The target is the bacterial TetR family transcriptional regulator YdhM.

Target sequence: MSKTSRDEILNAARLAAQAHGYTGLNIRGLADEVGIKAASIYYHFPSKAELGAAVAQRYWEDTARDLDVLRDAEGDALRSLSRYPQIFRRSLESGNRLCMGSFMSAEYDDLPEPVKVEVQKFADVNIDWLAGQLLEAGITASEDSRMRAGAIFSAIAGAQLMARSRNNIQLFDELIEGYRFAGLLPTAER

Starting binder sequence: MEDYRKVTREEILKRLANMVRDSIEEMKEALEDGDIEEFREILKDFFESLEFFEENILPLLEE

Predicted structure:
């Protein structure tokens, strides 16, 4: 398996963007973090906009892969839906970070167009996966699956924001249980 | 290991222009904040990056 400076730069950028958003990406700071010269970053990513788009793209690609792994590990749609909030919980477990797509959505008007495109794709990846699981599990009809998926995605992203702002990951867990109690998010026992 | 890819003149100019612009913007911000030590660090990093660019990136130029 080969590793490149490009991958190391993207890994550092992901962590920075999950903590500080697109605004917090700084090429000189990333160069220091990786242990390379800024010129090496500019070789791989000619601008901050191109760097931001690349890391946002990597993030939704990784999320799509993680969702596939989750589905395969759980074996059915209902258990997969029940476990979905863990995707968001992982960011909180890593230094009280947000998922990158959620953070950048709050910055939306200040994003360059290439980054906006990738932020929209992140939402699409999550909503499409959720809608597919809801339909497969028999929880929604086809015409309702995307609306319910959007509600679930938005609610969990909101729970992540609340937990971060109070520096309290247990609040995330409590809000997720609240969504289950309210019937928005299904439980594995059904 | 990275693949060494040759670059066009346009690619070199874009990268260099963006690096220079970003460094100048950071130096301006440091001066506006009165942070002389940060200004000095940005300037030092900039010259080191120009040297790296000359030694490692410019030789990738296609003839």
């Amino acid at each position: 398996m080969s590793k490149t400076s490009r991958d190391e730069i993207l890994n550092a950028a992901r962590l920075a963007a999950q903590a500080h958003g697109y605004t917090g990406l700084n090429i000189r700071g990333l160069a220091d973090e990786v242990g390379i010269k800024a010129a090496s970053i500019y070789y791989h990513f000619p601008s901050k906009a191109e760097l931001g788009a690349a890391v946002a793209q990597r993030y939704w690609e990784d999320t799509a892969r993680d969702l596939d792994v989750l589905r395969d590990a759980e074996g059915d749609a209902l258990r997969s839906l029940s476990r979905y909030p863990q995707i968001f919980r992982r960011s909180l477990e890593s230094g009280n970070r947000l998922c990158m797509g959620s953070f950048m959505s709050a910055e939306y008007d200040d994003l360059p167009e290439p980054v906006k495109v990738e932020v929209q794709k992140f939402a699409d990846v999550n909503i499409d996966w959720l809608a597919g699981q809801l339909l497969e599990a028999g929880i929604t009809a086809s015409e309702d699956s995307r609306m319910r998926a959007g509600a679930i995605f938005s609610a969990i992203a909101g729970a992540q924001l609340m937990a971060r702002s109070r520096n309290n990951i247990q609040l995330f867990d409590e809000l997720i249980e609240g969504y289950r109690f309210a019937g928005l998010l299904p439980t594995a026992e059904r | 290991m990275e693949d060494y890819r040759k670059v066009t003149r346009e690619e070199i100019l874009k990268r260099l222009a963006n690096m220079v612009r970003d460094s100048i913007e950071e130096m301006k911000e440091a001066l506006e904040d009165g942070d002389i030590e940060e200004f000095r660090e940005i300037l030092k990093d900039f010259f080191e990056s120009l040297e790296f660019f000359e030694e490692n990136i410019l030789p990738l130029l296609e003839e």

All structures and binding outcomes described here are computed predictions, not measurements.

## Candidate 1: Glu38Phe

With Glu38Phe, the binder likely ranks far below the baseline, initially the starting design. Glu38, on binder helix 2, forms a salt bridge with target Arg28. Phenylalanine cannot supply that negative charge, which may explain why the candidate has no reliable bound model.

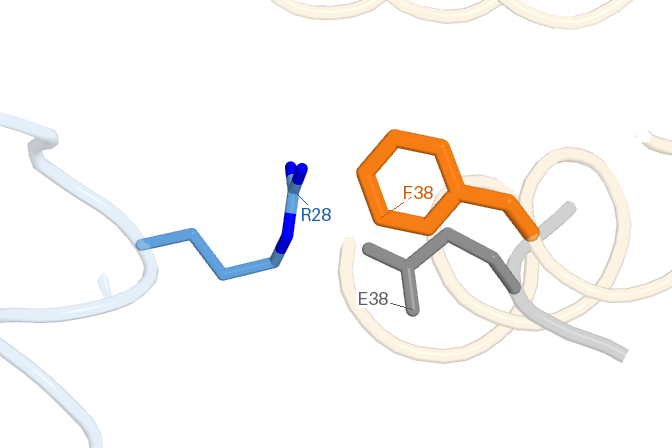
Glu38Phe is shown near target Arg28, with the old side chain in gray, the new one in orange and the target residue in blue. Only one of the repeated predictions is pictured each time, with dashes for its possible hydrogen bonds; a bond that most other predictions lack is treated as absent in the text.

## Candidate 2: Met19Val

Met19Val is predicted to render the binder much less potent than the baseline at binding YdhM. Met19, on binder helix 1, rests against target Ala39 and Tyr42. The candidate's placement is uncertain, but short, branched valine probably cannot span the same surface.

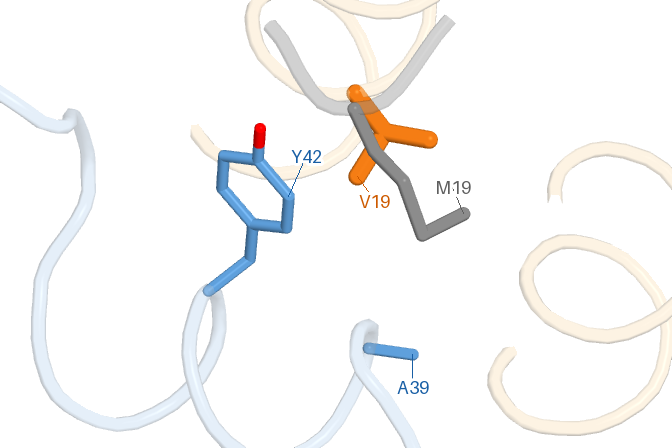
Met19Val is shown with target Ala39 and Tyr42.

## Candidate 3: Met19His and Asp45Glu

When Met19His and Asp45Glu are combined, predicted affinity decreases. His19 keeps methionine's contacts with target Ala39 and Tyr42 and adds Ala38. On helix 2, Glu45 retains the salt bridge to target Arg28 but no longer packs against it.

Elsewhere, binder Tyr4 and Ile12 gain contact with target Tyr43. However, binder Lys14 loses target Pro46 and Glu50, and binder Arg15 loses its hydrogen bond to the target Tyr42 backbone. These losses may outweigh the gains, though neither change can be singled out.

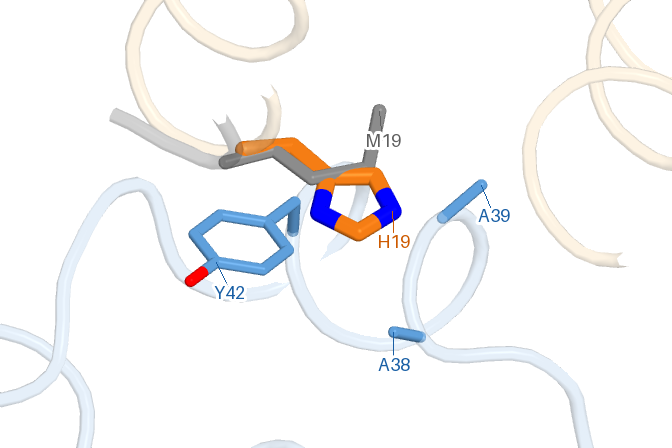
Met19His is shown with target Ala38, Ala39 and Tyr42.

## Candidate 4: Glu2Asp

With Glu2Asp, the binder likely ranks alongside the baseline, which is retained. Glu2, in the binder's N-terminal loop, only grazes target Ser5, and Asp2 similarly grazes target Thr4. Shortening so peripheral a side chain appears to matter little.

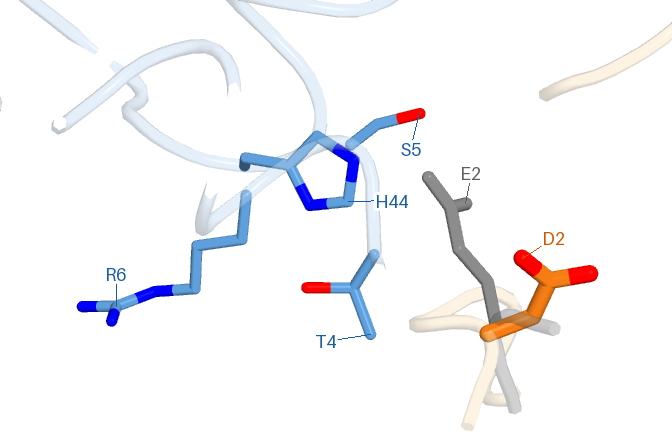
Glu2Asp is shown with target Thr4, Ser5, Arg6 and His44.

## Candidate 5: Leu60Val

Leu60Val is expected to make binding far weaker than the baseline's. Leu60, late in binder helix 2, lies against target Tyr43. No dependable pose emerges for the candidate. Valine is also hydrophobic, but may be too short to reach the ring and is less favorable in a helix.

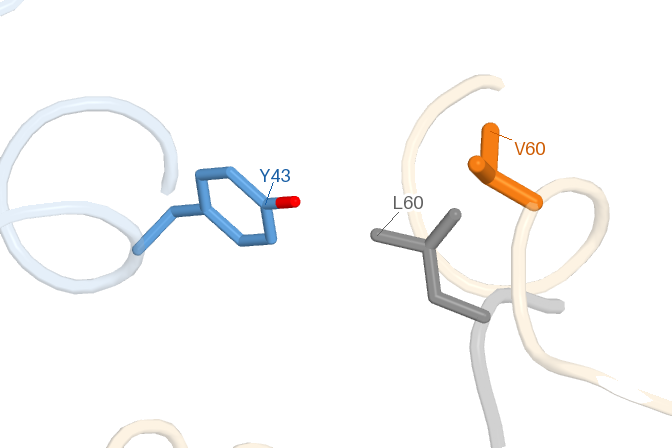
Leu60Val is shown with target Tyr43.

## Candidate 6: Asp22Ser

After Asp22Ser, affinity for the target is predicted to fall sharply. Asp22, on binder helix 1, both hydrogen-bonds to and packs against target Tyr42. The candidate cannot be placed with confidence. Serine can also form hydrogen bonds, but plausibly lacks the reach or charge this one needs.

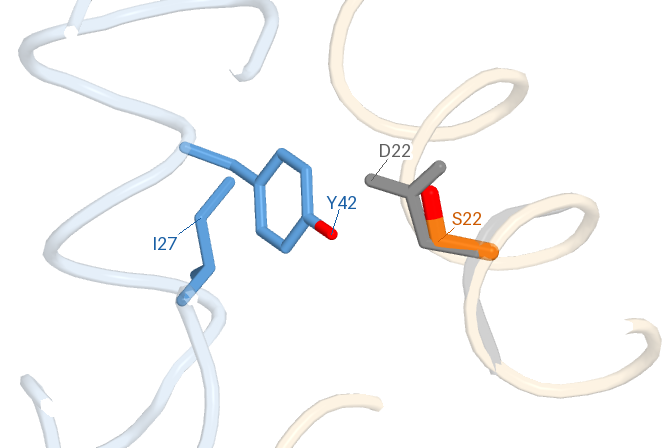
Asp22Ser is shown with target Ile27 and Tyr42, with the candidate laid onto the baseline's pose.

## Candidate 7: Ile42Ser

With Ile42Ser, the binder likely falls far below the baseline. Binder Ile42, on helix 2, makes only marginal contact with target Arg28, and the candidate's binding mode is unresolved. That contact hardly explains the loss. One possibility is that isoleucine supports the binder's own fold in a way that small, polar serine cannot.

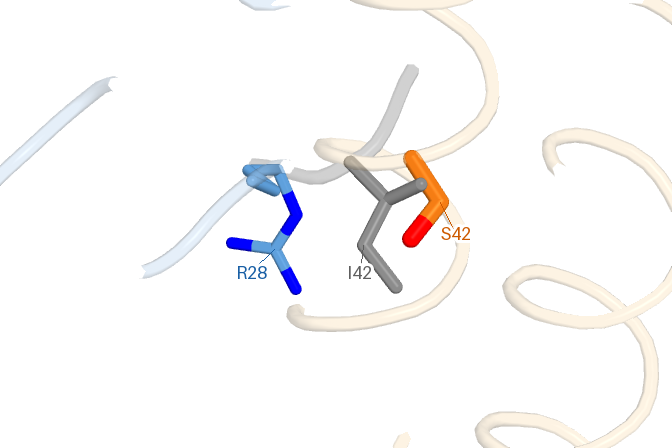
Ile42Ser is shown with target Arg28.

## Candidate 8: Glu2Gly

Glu2Gly is predicted to leave the binder about as potent as the baseline, and is not carried forward. The faint contact with target Ser5 disappears. Binder Tyr4 gains a hydrogen bond to target Ser40, and binder Tyr4 and Val7 settle against target Tyr43. Added contacts therefore need not mean a better design.

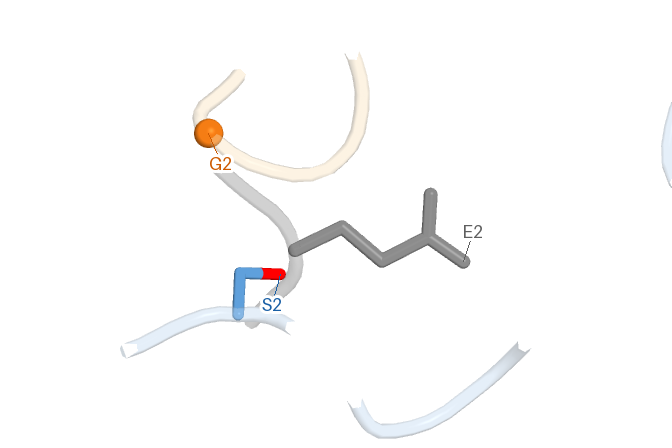
Glu2Gly is shown with target Ser2, with the baseline binder laid onto the new pose.

## Candidate 9: Met1Tyr and Ser49Val

When Met1Tyr accompanies Ser49Val, predicted affinity drops steeply. Binder Met1 has no stable target contact, whereas Ser49, on binder helix 2, hydrogen-bonds to the backbone of target Ala38 and Ala39. No trustworthy complex is obtained. Valine's side chain cannot make those bonds, a plausible cause, although the changes are not tested separately.

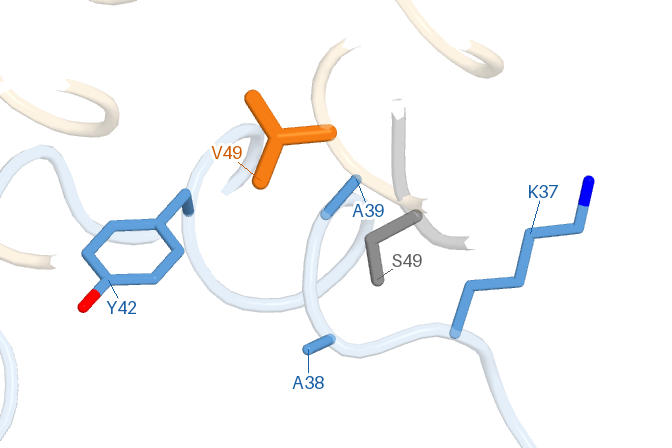
Ser49Val is shown with target Lys37, Ala38, Ala39 and Tyr42.

## Candidate 10: Arg5Leu

With Arg5Leu, the binder likely ranks far behind the baseline. Arg5, in the binder's N-terminal loop, only brushes target Tyr43, and the leucine version has no well-defined position on the target. The change removes a positive charge, but the contacts do not explain so large an effect.

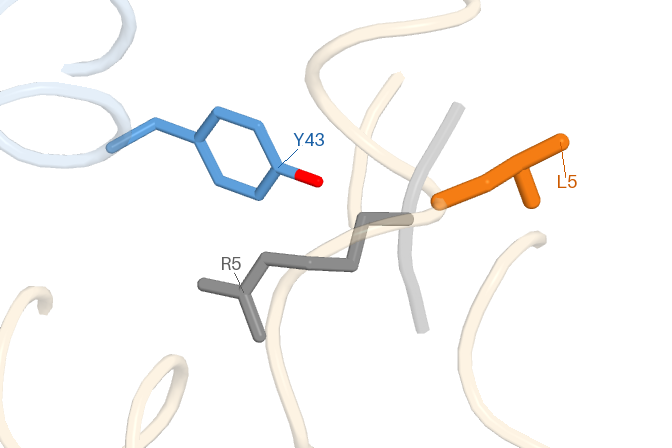
Arg5Leu is shown with target Tyr43.

## Candidate 11: Val7Leu and Arg40Met

Val7Leu and Arg40Met together are predicted to render the binder more potent, and both enter the baseline. In the binder's loop, Val7 scarcely reaches target Tyr43, whereas the longer Leu7 packs against it. Binder Tyr4 also gains packing on that ring and a hydrogen bond to target Ser40.

Binder position 40, on helix 2, has no persistent target contact as either arginine or methionine. Fuller coverage of target Tyr43 is a reasonable explanation, but an indirect contribution from Arg40Met cannot be excluded.

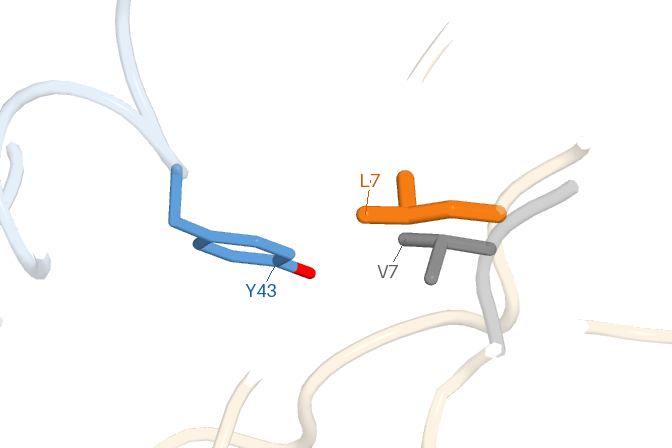
Val7Leu is shown with target Tyr43.

## Candidate 12: Met1Glu and Arg5Glu

After Met1Glu and Arg5Glu, affinity is expected to fall far below that of the new baseline. There, binder Met1 shares a backbone-to-backbone hydrogen bond with target Ser2, which Glu1 loses. The backbone of binder position 5 hydrogen-bonds to target Tyr43 both before and after. This modest difference explains little, and the loop's added negative charge may contribute.

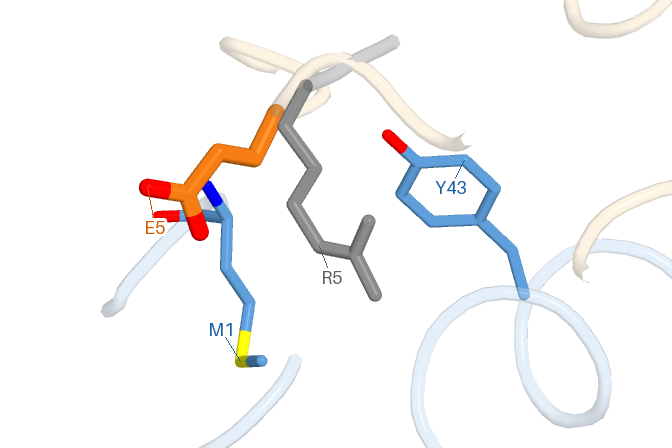
Arg5Glu is shown with target Met1 and Tyr43.

## Candidate 13: Tyr4Gly and Asp22Ser

With Tyr4Gly and Asp22Ser, the binder likely ranks far below the baseline. Glycine removes the loop side chain that engages target Ser40 and Tyr43, while serine replaces the aspartate bonded to target Tyr42. No reliable pose results. Asp22Ser is already very damaging alone in candidate 6, so the cost of Tyr4Gly remains unknown.

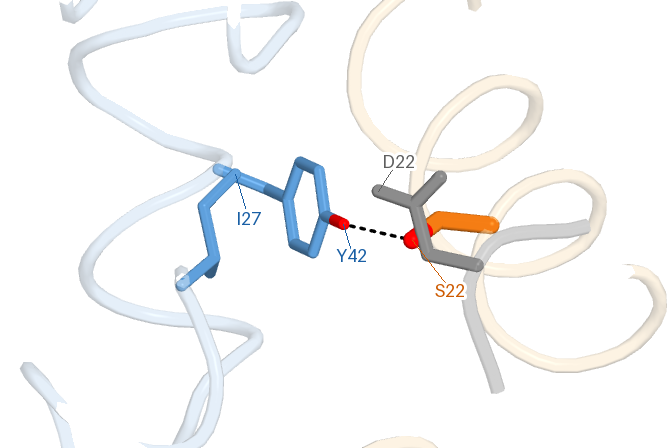
Asp22Ser is shown with target Ile27 and Tyr42.

## Candidate 14: Met19Trp

Met19Trp is predicted to leave the binder much less potent than the baseline. Trp19 keeps contact with target Tyr42 but loses Ala39. Binder Tyr4 shifts its hydrogen bond from target Ser40 to the Ala39 backbone, and binder Glu2 gains contact with target Tyr43. Binder Arg5 loses its bond to that tyrosine, and binder Lys14 leaves target Pro46. The bulky indole appears to disturb the fit well beyond its own site.

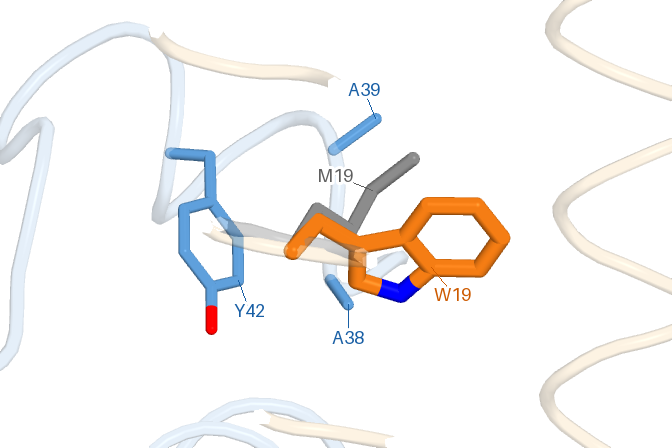
Met19Trp is shown with target Ala38, Ala39 and Tyr42.

## Candidate 15: Ser49Asn

After Ser49Asn, predicted affinity increases, and the change joins the baseline. Like serine, Asn49 hydrogen-bonds to the backbone of target Ala38 and Ala39, but it also packs against both. The larger amide probably fills this space better while still satisfying the backbone's polar groups. Binder Phe52 loses contact with target Ser40, and binder Asp45 no longer sits close to target Asp32, which may ease repulsion.

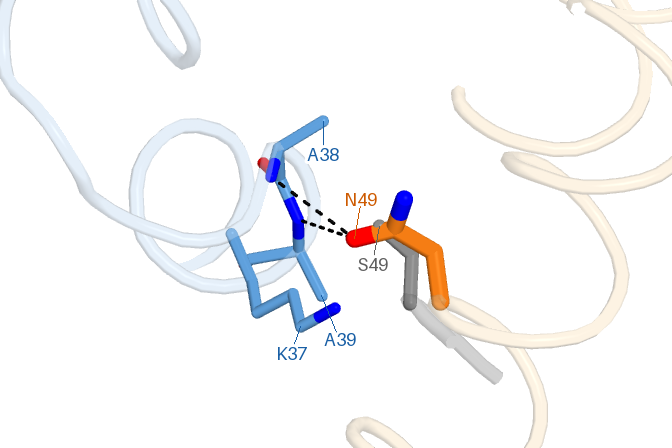
Ser49Asn is shown with target Lys37, Ala38 and Ala39.

## Candidate 16: Tyr4Arg and Arg15Gln

With Tyr4Arg and Arg15Gln, the binder likely ranks below the baseline. Binder position 4 trades packing on target Tyr43 for target Met1. On helix 1, Gln15 still lies against target Tyr42, Tyr43 and Pro46, but lacks arginine's hydrogen bonds to the backbone of those tyrosines. Binder Ile57 also loses target Ala39. Either change could be responsible, since both remove interactions with target Tyr43.

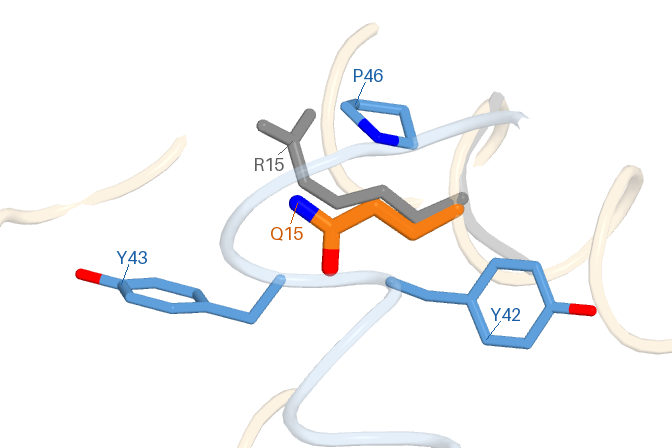
Arg15Gln is shown with target Tyr42, Tyr43 and Pro46.

## Final design

The best design is candidate 15, which carries Val7Leu, Arg40Met and Ser49Asn. It is predicted to bind far better than the starting design, and its interface is modelled with confidence.

Final binder sequence: MEDYRKLTREEILKRLANMVRDSIEEMKEALEDGDIEEFMEILKDFFENLEFFEENILPLLEE

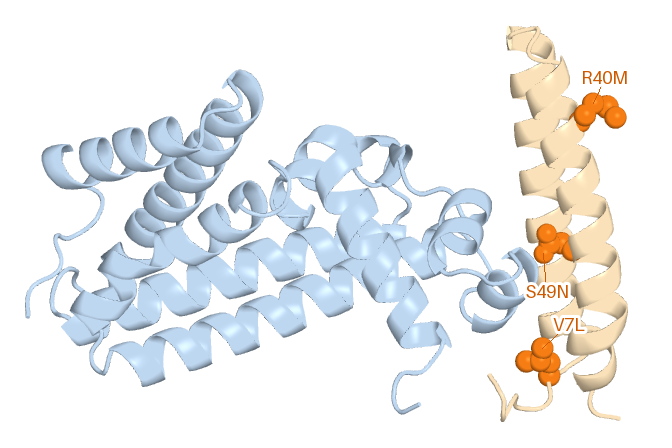
The final complex is shown with the target in pale blue, the binder in pale orange and the side chains that differ from the start as orange spheres.

## What the predictions favor

The predictions favor a binder that covers target Tyr42 and Tyr43 with both packing and hydrogen bonds. Binder Arg15 bonds to their backbone, while binder Asn18, Met19 and Asp22 surround Tyr42. Slender, flexible methionine fares best among the residues tried at position 19. Target Tyr43 is met by aromatic or long aliphatic side chains at binder positions 4, 7 and 60.

At target Ala38 and Ala39, binder position 49 favors a hydrogen-bonding side chain, preferably asparagine, with the hydrophobic binder residues Phe52, Phe53 and Ile57 alongside. Complementary charges complete the interface: binder Glu26 and Glu38 pair with target Arg28, binder Glu48 with target Lys37, and binder Lys14 with target Glu50.

Within the binder, the predictions disfavor valine or tryptophan at 19, serine at 22 or 42, phenylalanine at 38 and valine at 60. They also favor keeping binder Arg5, which, like binder Ile42, is costly to replace despite little initial contact with the target.